The starting design was a nanobody (VHH) modelled against the sulfate transporter/antisigma-factor antagonist STAS protein of Spirochaeta thermophila. Every structure and binding effect described here was predicted by computation, and none was measured.

Target sequence: METLEIIHYLKDGDKLIFFLPRHLRAVGAYSLFTHAEKLIQEHNPSAILLDLSGTEYIDSTTIGTFLKLRACMLGRQGAFLLANIHPKVARILSDMHLYDYFSRFSDEALSRVREKVLDSVPVIDKRFLAPWYLKETHECLVKAAPALKESFLPLLRALEAKIALSCNQRAGV

Starting nanobody: QVQLQESGGGLVQPGGSLRLSCAASGSTSGIASMGWYRQPPGKQREWVATITARGYILYADSVKGRFAISRDNAKNTVYLQMNDLKPEDTAVYYCNAELRYGTSWGQGTQVTVSS

Co-folded model of the target and the binder:
């Protein structure tokens, strides 16, 4: 049973700052994306900062989520930065050939921001995590780091089959 | 494709100043942000400053107040004004350009602050 950890955030001037939990996986990543996309539409922030100082693990769906948010912000001529990356997460990103893909910084002052009153990202029910989101995030991974294509091709094929089966079941009622 | 050419590096005494330039060419209309990174001897590359196409600017704590990033939109050129230089600022300085789907890097320019 996976423990759900809460993502906290605040709007600080023209920035949105998200504080990521110890472990972030597909449900949490989808919750982050859904809420961040809403906030981007509402506020048109100049930057999104993801504070990873407390994060020890991210999965491939989460990294794909980072790529989707990055593309959204850069498409609006804004900035997307990863802050205070824990060594374990740095290793994960390096192993996937994506460490240098992201703008990164270290800022101990964010620990003081974390102590303020923060909003929470609403957690999406696991049942709403659709195969298409998993497929899109992994497609983003392969686009950003083509060396990953062979590693993720079996997963992408399985997700395509799962999506096609869902459509066929609805059509064949 | 975006090509980046850094210039302006060199040898300077502590307390001195240098101005780095990074000229972007090629398909530059899609550049969302440009920035500077540096790689000190024997260390990992670290972020220095970013300027977005909307003019938003961020600095690493180690250079705040001493370095200033700016952009000339007409020339697709980003500058890094480095003042009050210290020996720990010695590094190869790299420019990058971030597009919605991709990142381009320059070849780097050496900055040496002699003690």
């Amino acid at each position: 049973m996976e423990t759900l950890e809460i993502i906290h955030y605040l709007k600080d001037g023209d920035k949105l700052i998200f504080f990521l939990p110890r472990h972030l996986r597909a449900v949490g990543a989808y919750s982050l994306f859904t809420h961040a996309e809403k906030l981007i539409q509402e506020h048109n922030p100049s930057a999104i900062l993801l504070d990873l100082s407390g994060t020890e693990y991210i999965d491939s769906t989460t990294i794909g989520t980072f790529l989707k948010l990055r593309a959204c912000m850069l498409g609006r001529q804004g900035a997307f930065l990863l802050a205070n990356i824990h060594p374990k997460v740095a290793r994960i990103l390096s192993d996937m050939h994506l460490y240098d893909y992201f703008s990164r910084f270290s800022d101990e002052a964010l620990s003081r921001v974390r102590e303020k009153v923060l909003d929470s990202v609403p957690v999406i029910d696991k049942r709403f995590l659709a195969p298409w989101y998993l497929k899109e995030t992994h497609e983003c991974l392969v686009k950003a780091a083509p060396a990953l294509k062979e590693s993720f091709l079996p997963l992408l094929r399985a997700l395509e089959a799962k999506i096609a089966l869902s459509c066929n079941q609805r059509a064949g009622v | 494709q975006v090509q980046l050419q850094e210039s302006g590096g060199g040898l300077v005494q502590p307390g001195g100043s240098l101005r780095l330039s990074c000229a972007a060419s090629g398909s530059t209309s899609g550049i969302a942000s440009m920035g500077w990174y540096r790689q000190p001897p024997g260390k990992q590359r670290e972020w220095v400053a970013t300027i977005t196409a909307r003019g938003y600017i961020l600095y690493a704590d180690s250079v705040k107040g001493r370095f200033a990033i700016s952009r000339d939109n007409a020339k697709n050129t980003v500058y890094l004004q480095m003042n009050d230089l210290k020996p720990e600022d010695t590094a190869v300085y790299y420019c990058n350009a971030e597009l919605r789907y991709g990142t381009s890097w320059g070849q780097g320019t050496q900055v040496t602050v002699s003690s």

Numbering runs sequentially along each chain, not by an antibody scheme. The binder's CDR3 lay against the target helix carrying Arg70 and Ala71, holding Arg70 through backbone hydrogen bonds and the side chains of binder Glu98 and Thr103. CDR2 covered the target loops around Ser46 and Gln77, while framework Trp47 rested on target Leu81, Arg104 and Phe105.

## Design 1: Y56T+T103S

The predicted effect of Y56T+T103S was strongly negative. Binder Tyr56 in CDR2 had lain against target Asp14, Ser46 and Ala47, and binder Thr103 had hydrogen-bonded to target Arg70. The edited nanobody could not be placed reliably, so there were no new contacts to explain the result.

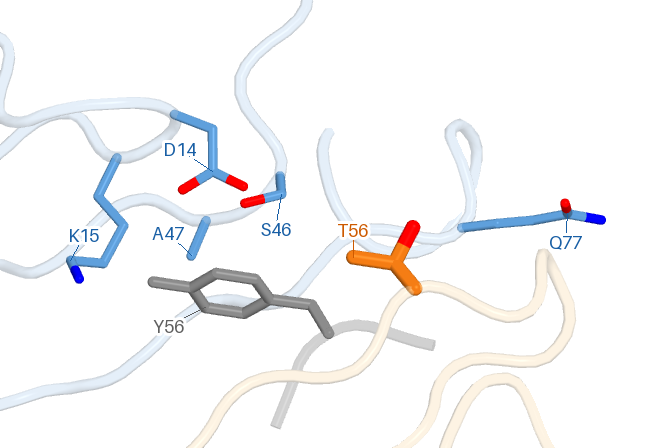
Y56T near target Asp14, Ser46 and Ala47, with the old side chain gray, the new one orange and target residues blue. Throughout, dashed lines are the polar contacts of just the one model drawn; the discussion ignores those that don't recur across predictions.

## Design 2: A32V+T103I

A32V+T103I was disfavored by the calculation. In CDR1, Val32 kept alanine's contact with target Leu74 and also reached Gln77. Binder Ile103, lacking a hydroxyl, traded the hydrogen bond to target Arg70 for packing against target Tyr101. Either edit could have been responsible, and the start remained the current lead.

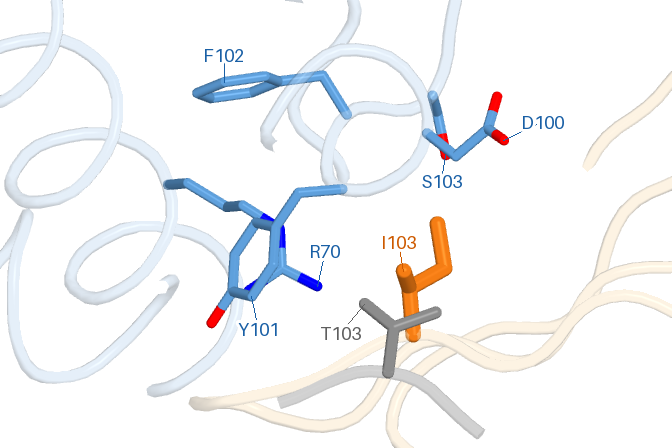
T103I beside target Arg70, Tyr101 and Ser103.

## Design 3: R100W+Y101Q

The calculation strongly disfavored R100W+Y101Q. In CDR3, Arg100 had touched target Ala71 and Gly75 and bonded to the Ala71 backbone, while binder Tyr101 had covered target Ala71 and Lys143. Their replacements made only backbone hydrogen bonds, which suggests that the loop also needed side chains resting on the helix.

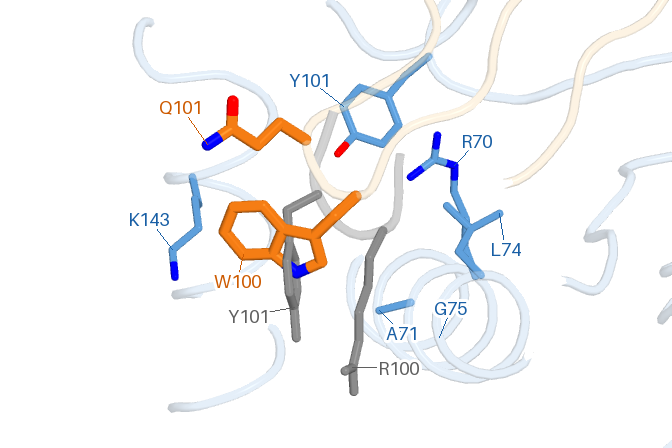
R100W+Y101Q with target Arg70, Ala71, Gly75 and Lys143.

## Design 4: Y56T+T103V

Y56T+T103V had a positive predicted effect and became the current lead. Binder Thr56 replaced the ring's packing with a hydrogen bond to target Ser46, and binder Val103 gave up target Arg70 to sit against target Tyr101. Design 1 differed only in having serine at 103, so valine was much preferred to serine, plausibly because its methyl groups suit an aromatic neighbor.

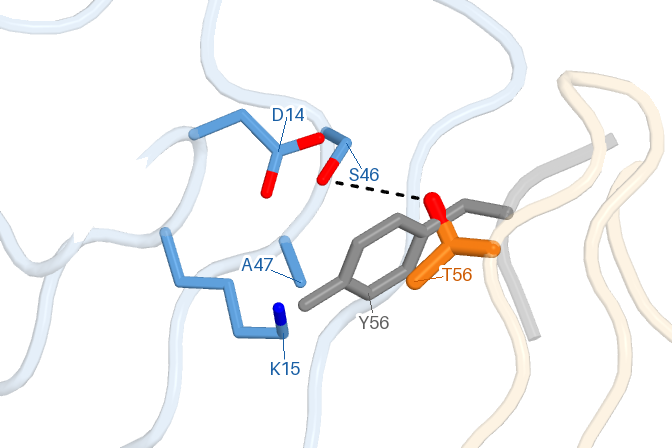
Y56T among target Asp14, Lys15, Ser46 and Ala47.

## Design 5: R100S+V103N

R100S+V103N was about neutral in the calculation and was not kept. Binder Ser100 lost arginine's hold on target Arg70, Ala71 and Gly75. Meanwhile binder Asn103 hydrogen-bonded to target Arg70, Ser103 and the Tyr101 backbone. Gains at one position may have offset losses at the other.

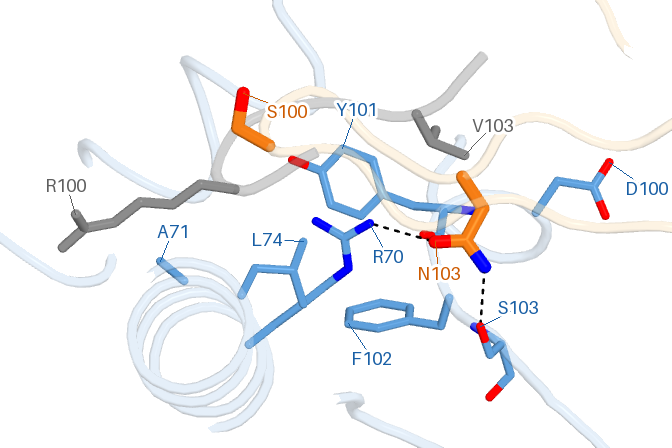
R100S+V103N around target Arg70, Ala71, Tyr101 and Ser103.

## Design 6: R54V+Y101E

For R54V+Y101E, the predicted effect was strongly negative. Arg54 in CDR2 had hydrogen-bonded to the backbone of target Asn44, Pro45 and Arg76, a job suited to a long side chain rich in donors. Valine kept only the contact with target Gln77. Binder Glu101 also lost the ring's packing on target Ala71 and Lys143, so both edits may have contributed.

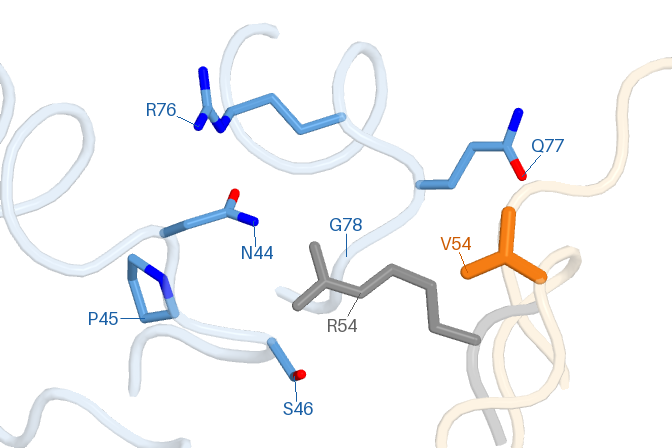
R54V facing target Asn44, Pro45, Arg76 and Gln77.

## Design 7: R54G+R100N

The calculation disfavored R54G+R100N. Binder Gly54 lost arginine's hydrogen bonds and only grazed target Gln77. Binder Asn100 exchanged the contacts around target Ala71 for a backbone bond to target Tyr101. Gains elsewhere, including a bond from binder Thr52 to the target Gln77 backbone, apparently did not compensate.

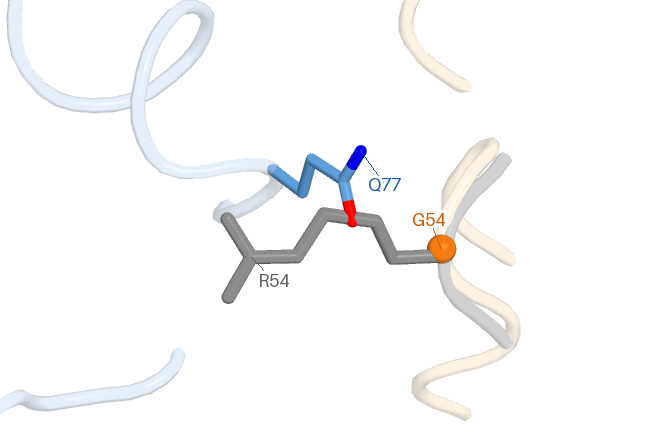
R54G near target Gln77, with the old binder laid onto the new pose.

## Design 8: R54Y+L58G

R54Y+L58G was strongly disfavored by the calculation. Binder Tyr54 lay against target Gln77 without reproducing arginine's hydrogen bonds, so bulk alone seemed a poor substitute. Further along CDR2, Gly58 removed a leucine that had rested on target Lys15 and Leu81, probably adding to the cost.

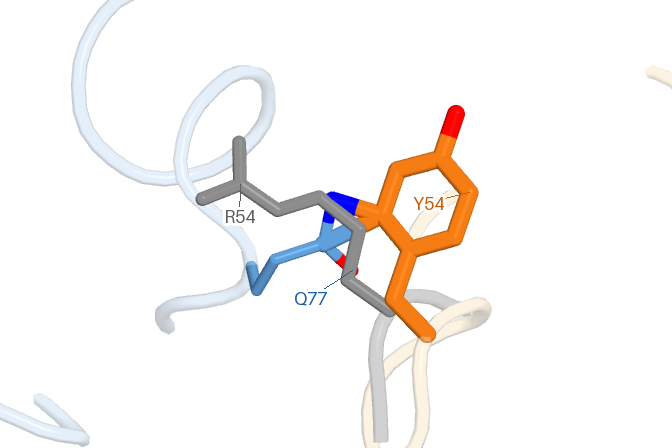
R54Y beside target Gln77, with the old binder superimposed on the new pose.

## Design 9: S33V+E98S

S33V+E98S was favored by the calculation and became the current lead. In CDR1, Val33 found a nonpolar partner in target Ala79, where serine had made no lasting contact. Binder Ser98 kept the hydrogen bond to target Ser103 but lost the salt bridge to Arg70. That bridge was therefore dispensable in this pairing, although neither edit was tested alone.

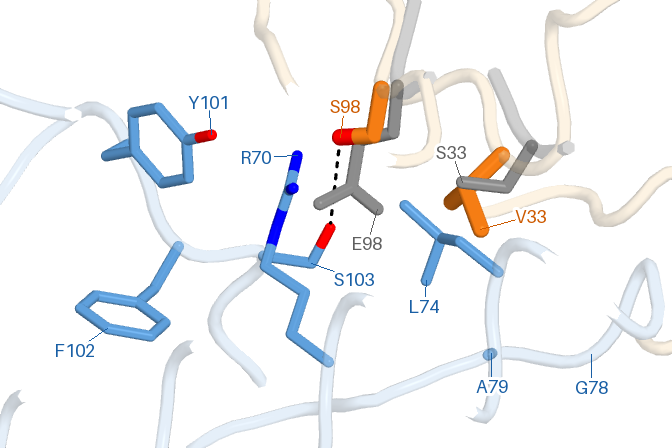
S33V+E98S with target Arg70, Ala79 and Ser103.

## Design 10: S29N+L99G

S29N+L99G had a strongly negative predicted effect. In CDR1, Asn29 lost only a glancing touch on target Gln77, and in CDR3, Gly99 kept the backbone bond to target Arg70. However, binder Arg100 lost its own bond to that residue, and binder Tyr101 left target Ala71. Glycine's flexibility may have loosened the loop.

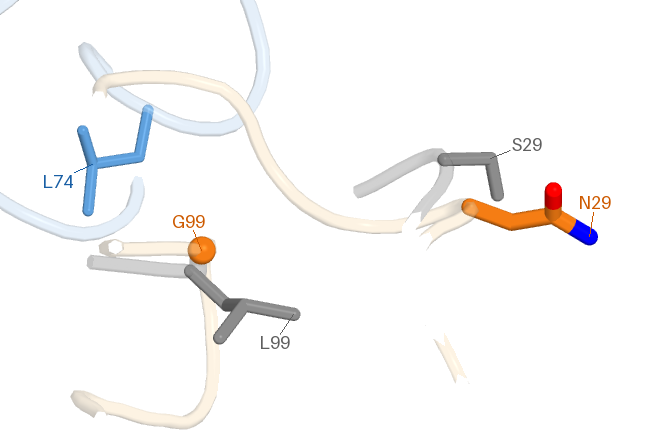
S29N+L99G shown with target Leu74.

## Design 11: L99M+Y101F

The predicted effect of L99M+Y101F was roughly neutral, leaving the current lead in place. Binder Met99 kept the backbone bond to target Arg70, and binder Phe101 covered target Ala71 and Lys143 as tyrosine had. The ring thus seemed to matter more than its hydroxyl.

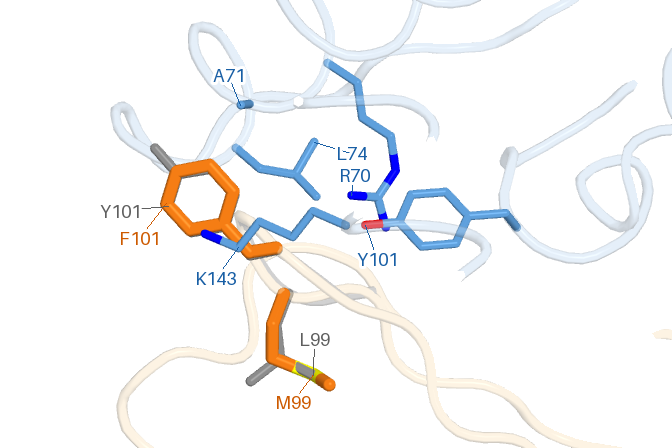
L99M+Y101F near target Arg70, Ala71 and Lys143.

## Design 12: V33L+V103M

With V33L+V103M, the predicted effect was negative. Binder Leu33 reached target Leu74 as well as Ala79, and binder Met103 still met target Tyr101. Elsewhere, binder Ser98 lost its bond to target Ser103, and binder Leu58 left target Phe105. The longer side chains may have nudged the surrounding interface out of position.

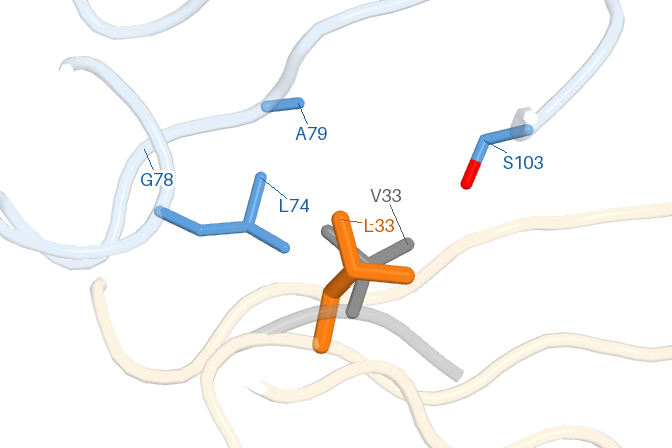
V33L beside target Leu74, Ala79 and Ser103.

## Design 13: M34T+L99F

The calculation favored M34T+L99F, making it the current lead. Neither methionine nor threonine at CDR1 position 34 steadily touched the target, and binder Phe99 made the same backbone bond to target Arg70 as leucine. Binder Tyr101 gained a backbone bond to target Tyr101, while binder Trp47 lost its bond to the target Arg104 backbone. These contacts do not readily explain the gain.

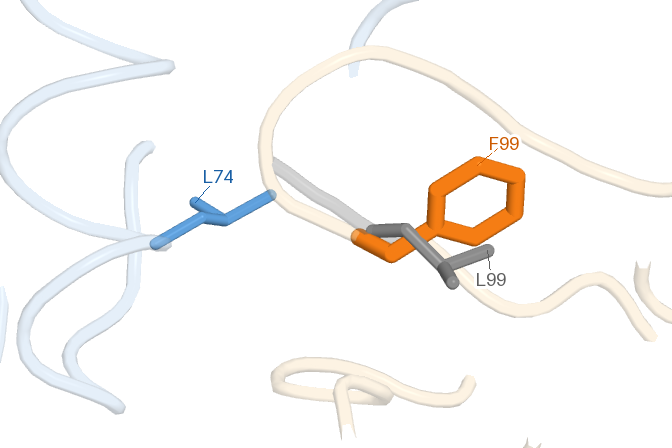
L99F shown with target Leu74.

## Design 14: G30T+A53L

G30T+A53L came out about neutral in the calculation and was not carried forward. In CDR1, Thr30 lost a faint contact with target Gln77, and in CDR2, Leu53 leaned on that residue as alanine had. This part of the interface appeared to tolerate extra bulk without rewarding it.

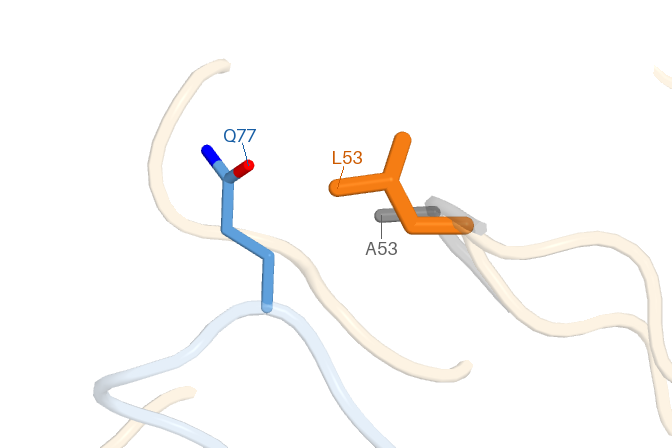
A53L next to target Gln77.

## Design 15: T50Y+R54I

The predicted effect of T50Y+R54I was strongly negative. In CDR2, Tyr50 turned a marginal contact into packing on target Leu81 and Ser103 and a bond to the Arg104 backbone. Binder Ile54, however, lost the bonds to target Asn44 and Pro45, and binder Thr52 and Ser98 lost contacts too. Losing arginine is a likely cause, though crowding by tyrosine cannot be excluded.

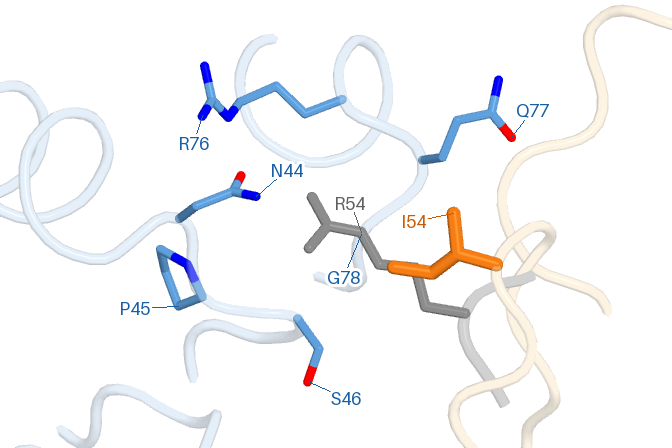
R54I facing target Asn44, Pro45, Ser46 and Gln77.

## Design 16: R100L+V103P

R100L+V103P was strongly disfavored by the calculation. Binder Leu100 still touched target Ala71 but lost the hydrogen bonds to it and to Arg70. Binder Pro103 stayed against target Tyr101, while binder Tyr101 came away from target Ala71. Proline's constrained backbone, the missing arginine or both may have reshaped CDR3.

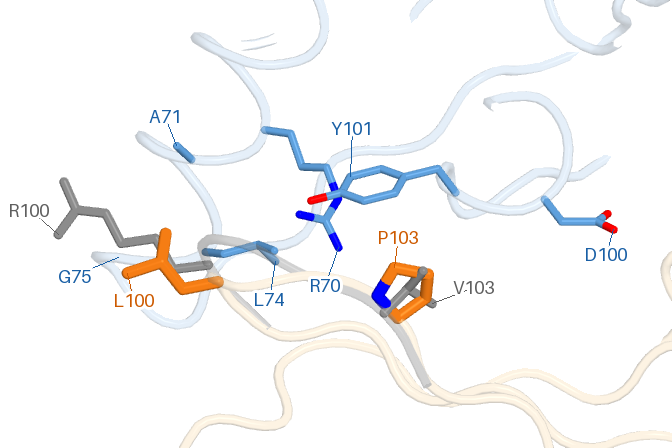
R100L+V103P around target Arg70, Ala71 and Tyr101.

## The final design and what this target wants

Design 13 was the best overall, carrying S33V+M34T+Y56T+E98S+L99F+T103V. The calculation strongly favored it over the start, and its interface was predicted with confidence.

Final nanobody: QVQLQESGGGLVQPGGSLRLSCAASGSTSGIAVTGWYRQPPGKQREWVATITARGTILYADSVKGRFAISRDNAKNTVYLQMNDLKPEDTAVYYCNASFRYGVSWGQGTQVTVSS

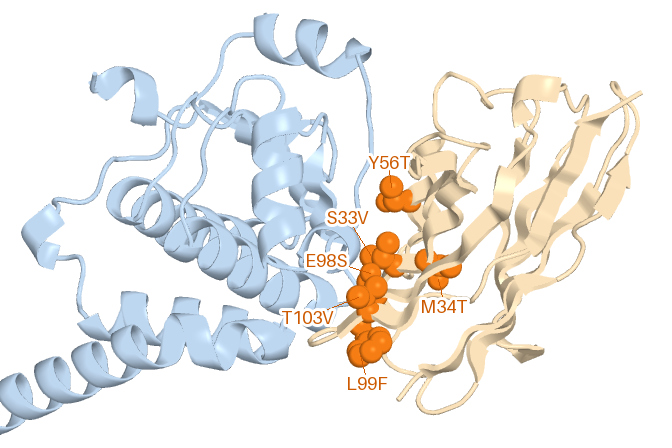
The whole final complex, with the target pale blue, the binder pale orange and side chains that differ from the start as orange spheres.

The predictions favor a binder whose CDR3 backbone, from position 99 to 102, hydrogen-bonds to target Arg70, with binder Arg100 along the helix and an aromatic ring at binder 101 over target Ala71 and Lys143. In CDR2 they favor Arg54 reaching the backbone of target Asn44 and Pro45. Every design that replaced it fared worse, though each carried a second edit.

Around those anchors, the favored binder combinations used compact side chains: valine at 33 against target Ala79, valine at 103 against target Tyr101, threonine at 56, and serine at 98 bonding to target Ser103. Framework Trp47, never edited, still rested on target Arg104 and Phe105.

Because edits came in pairs, most cautions are inferences. On the binder, the predictions argue against glycine at 58 or 99, serine or proline at 103, glutamine or glutamate at 101, and enlarging 33 and 103 together.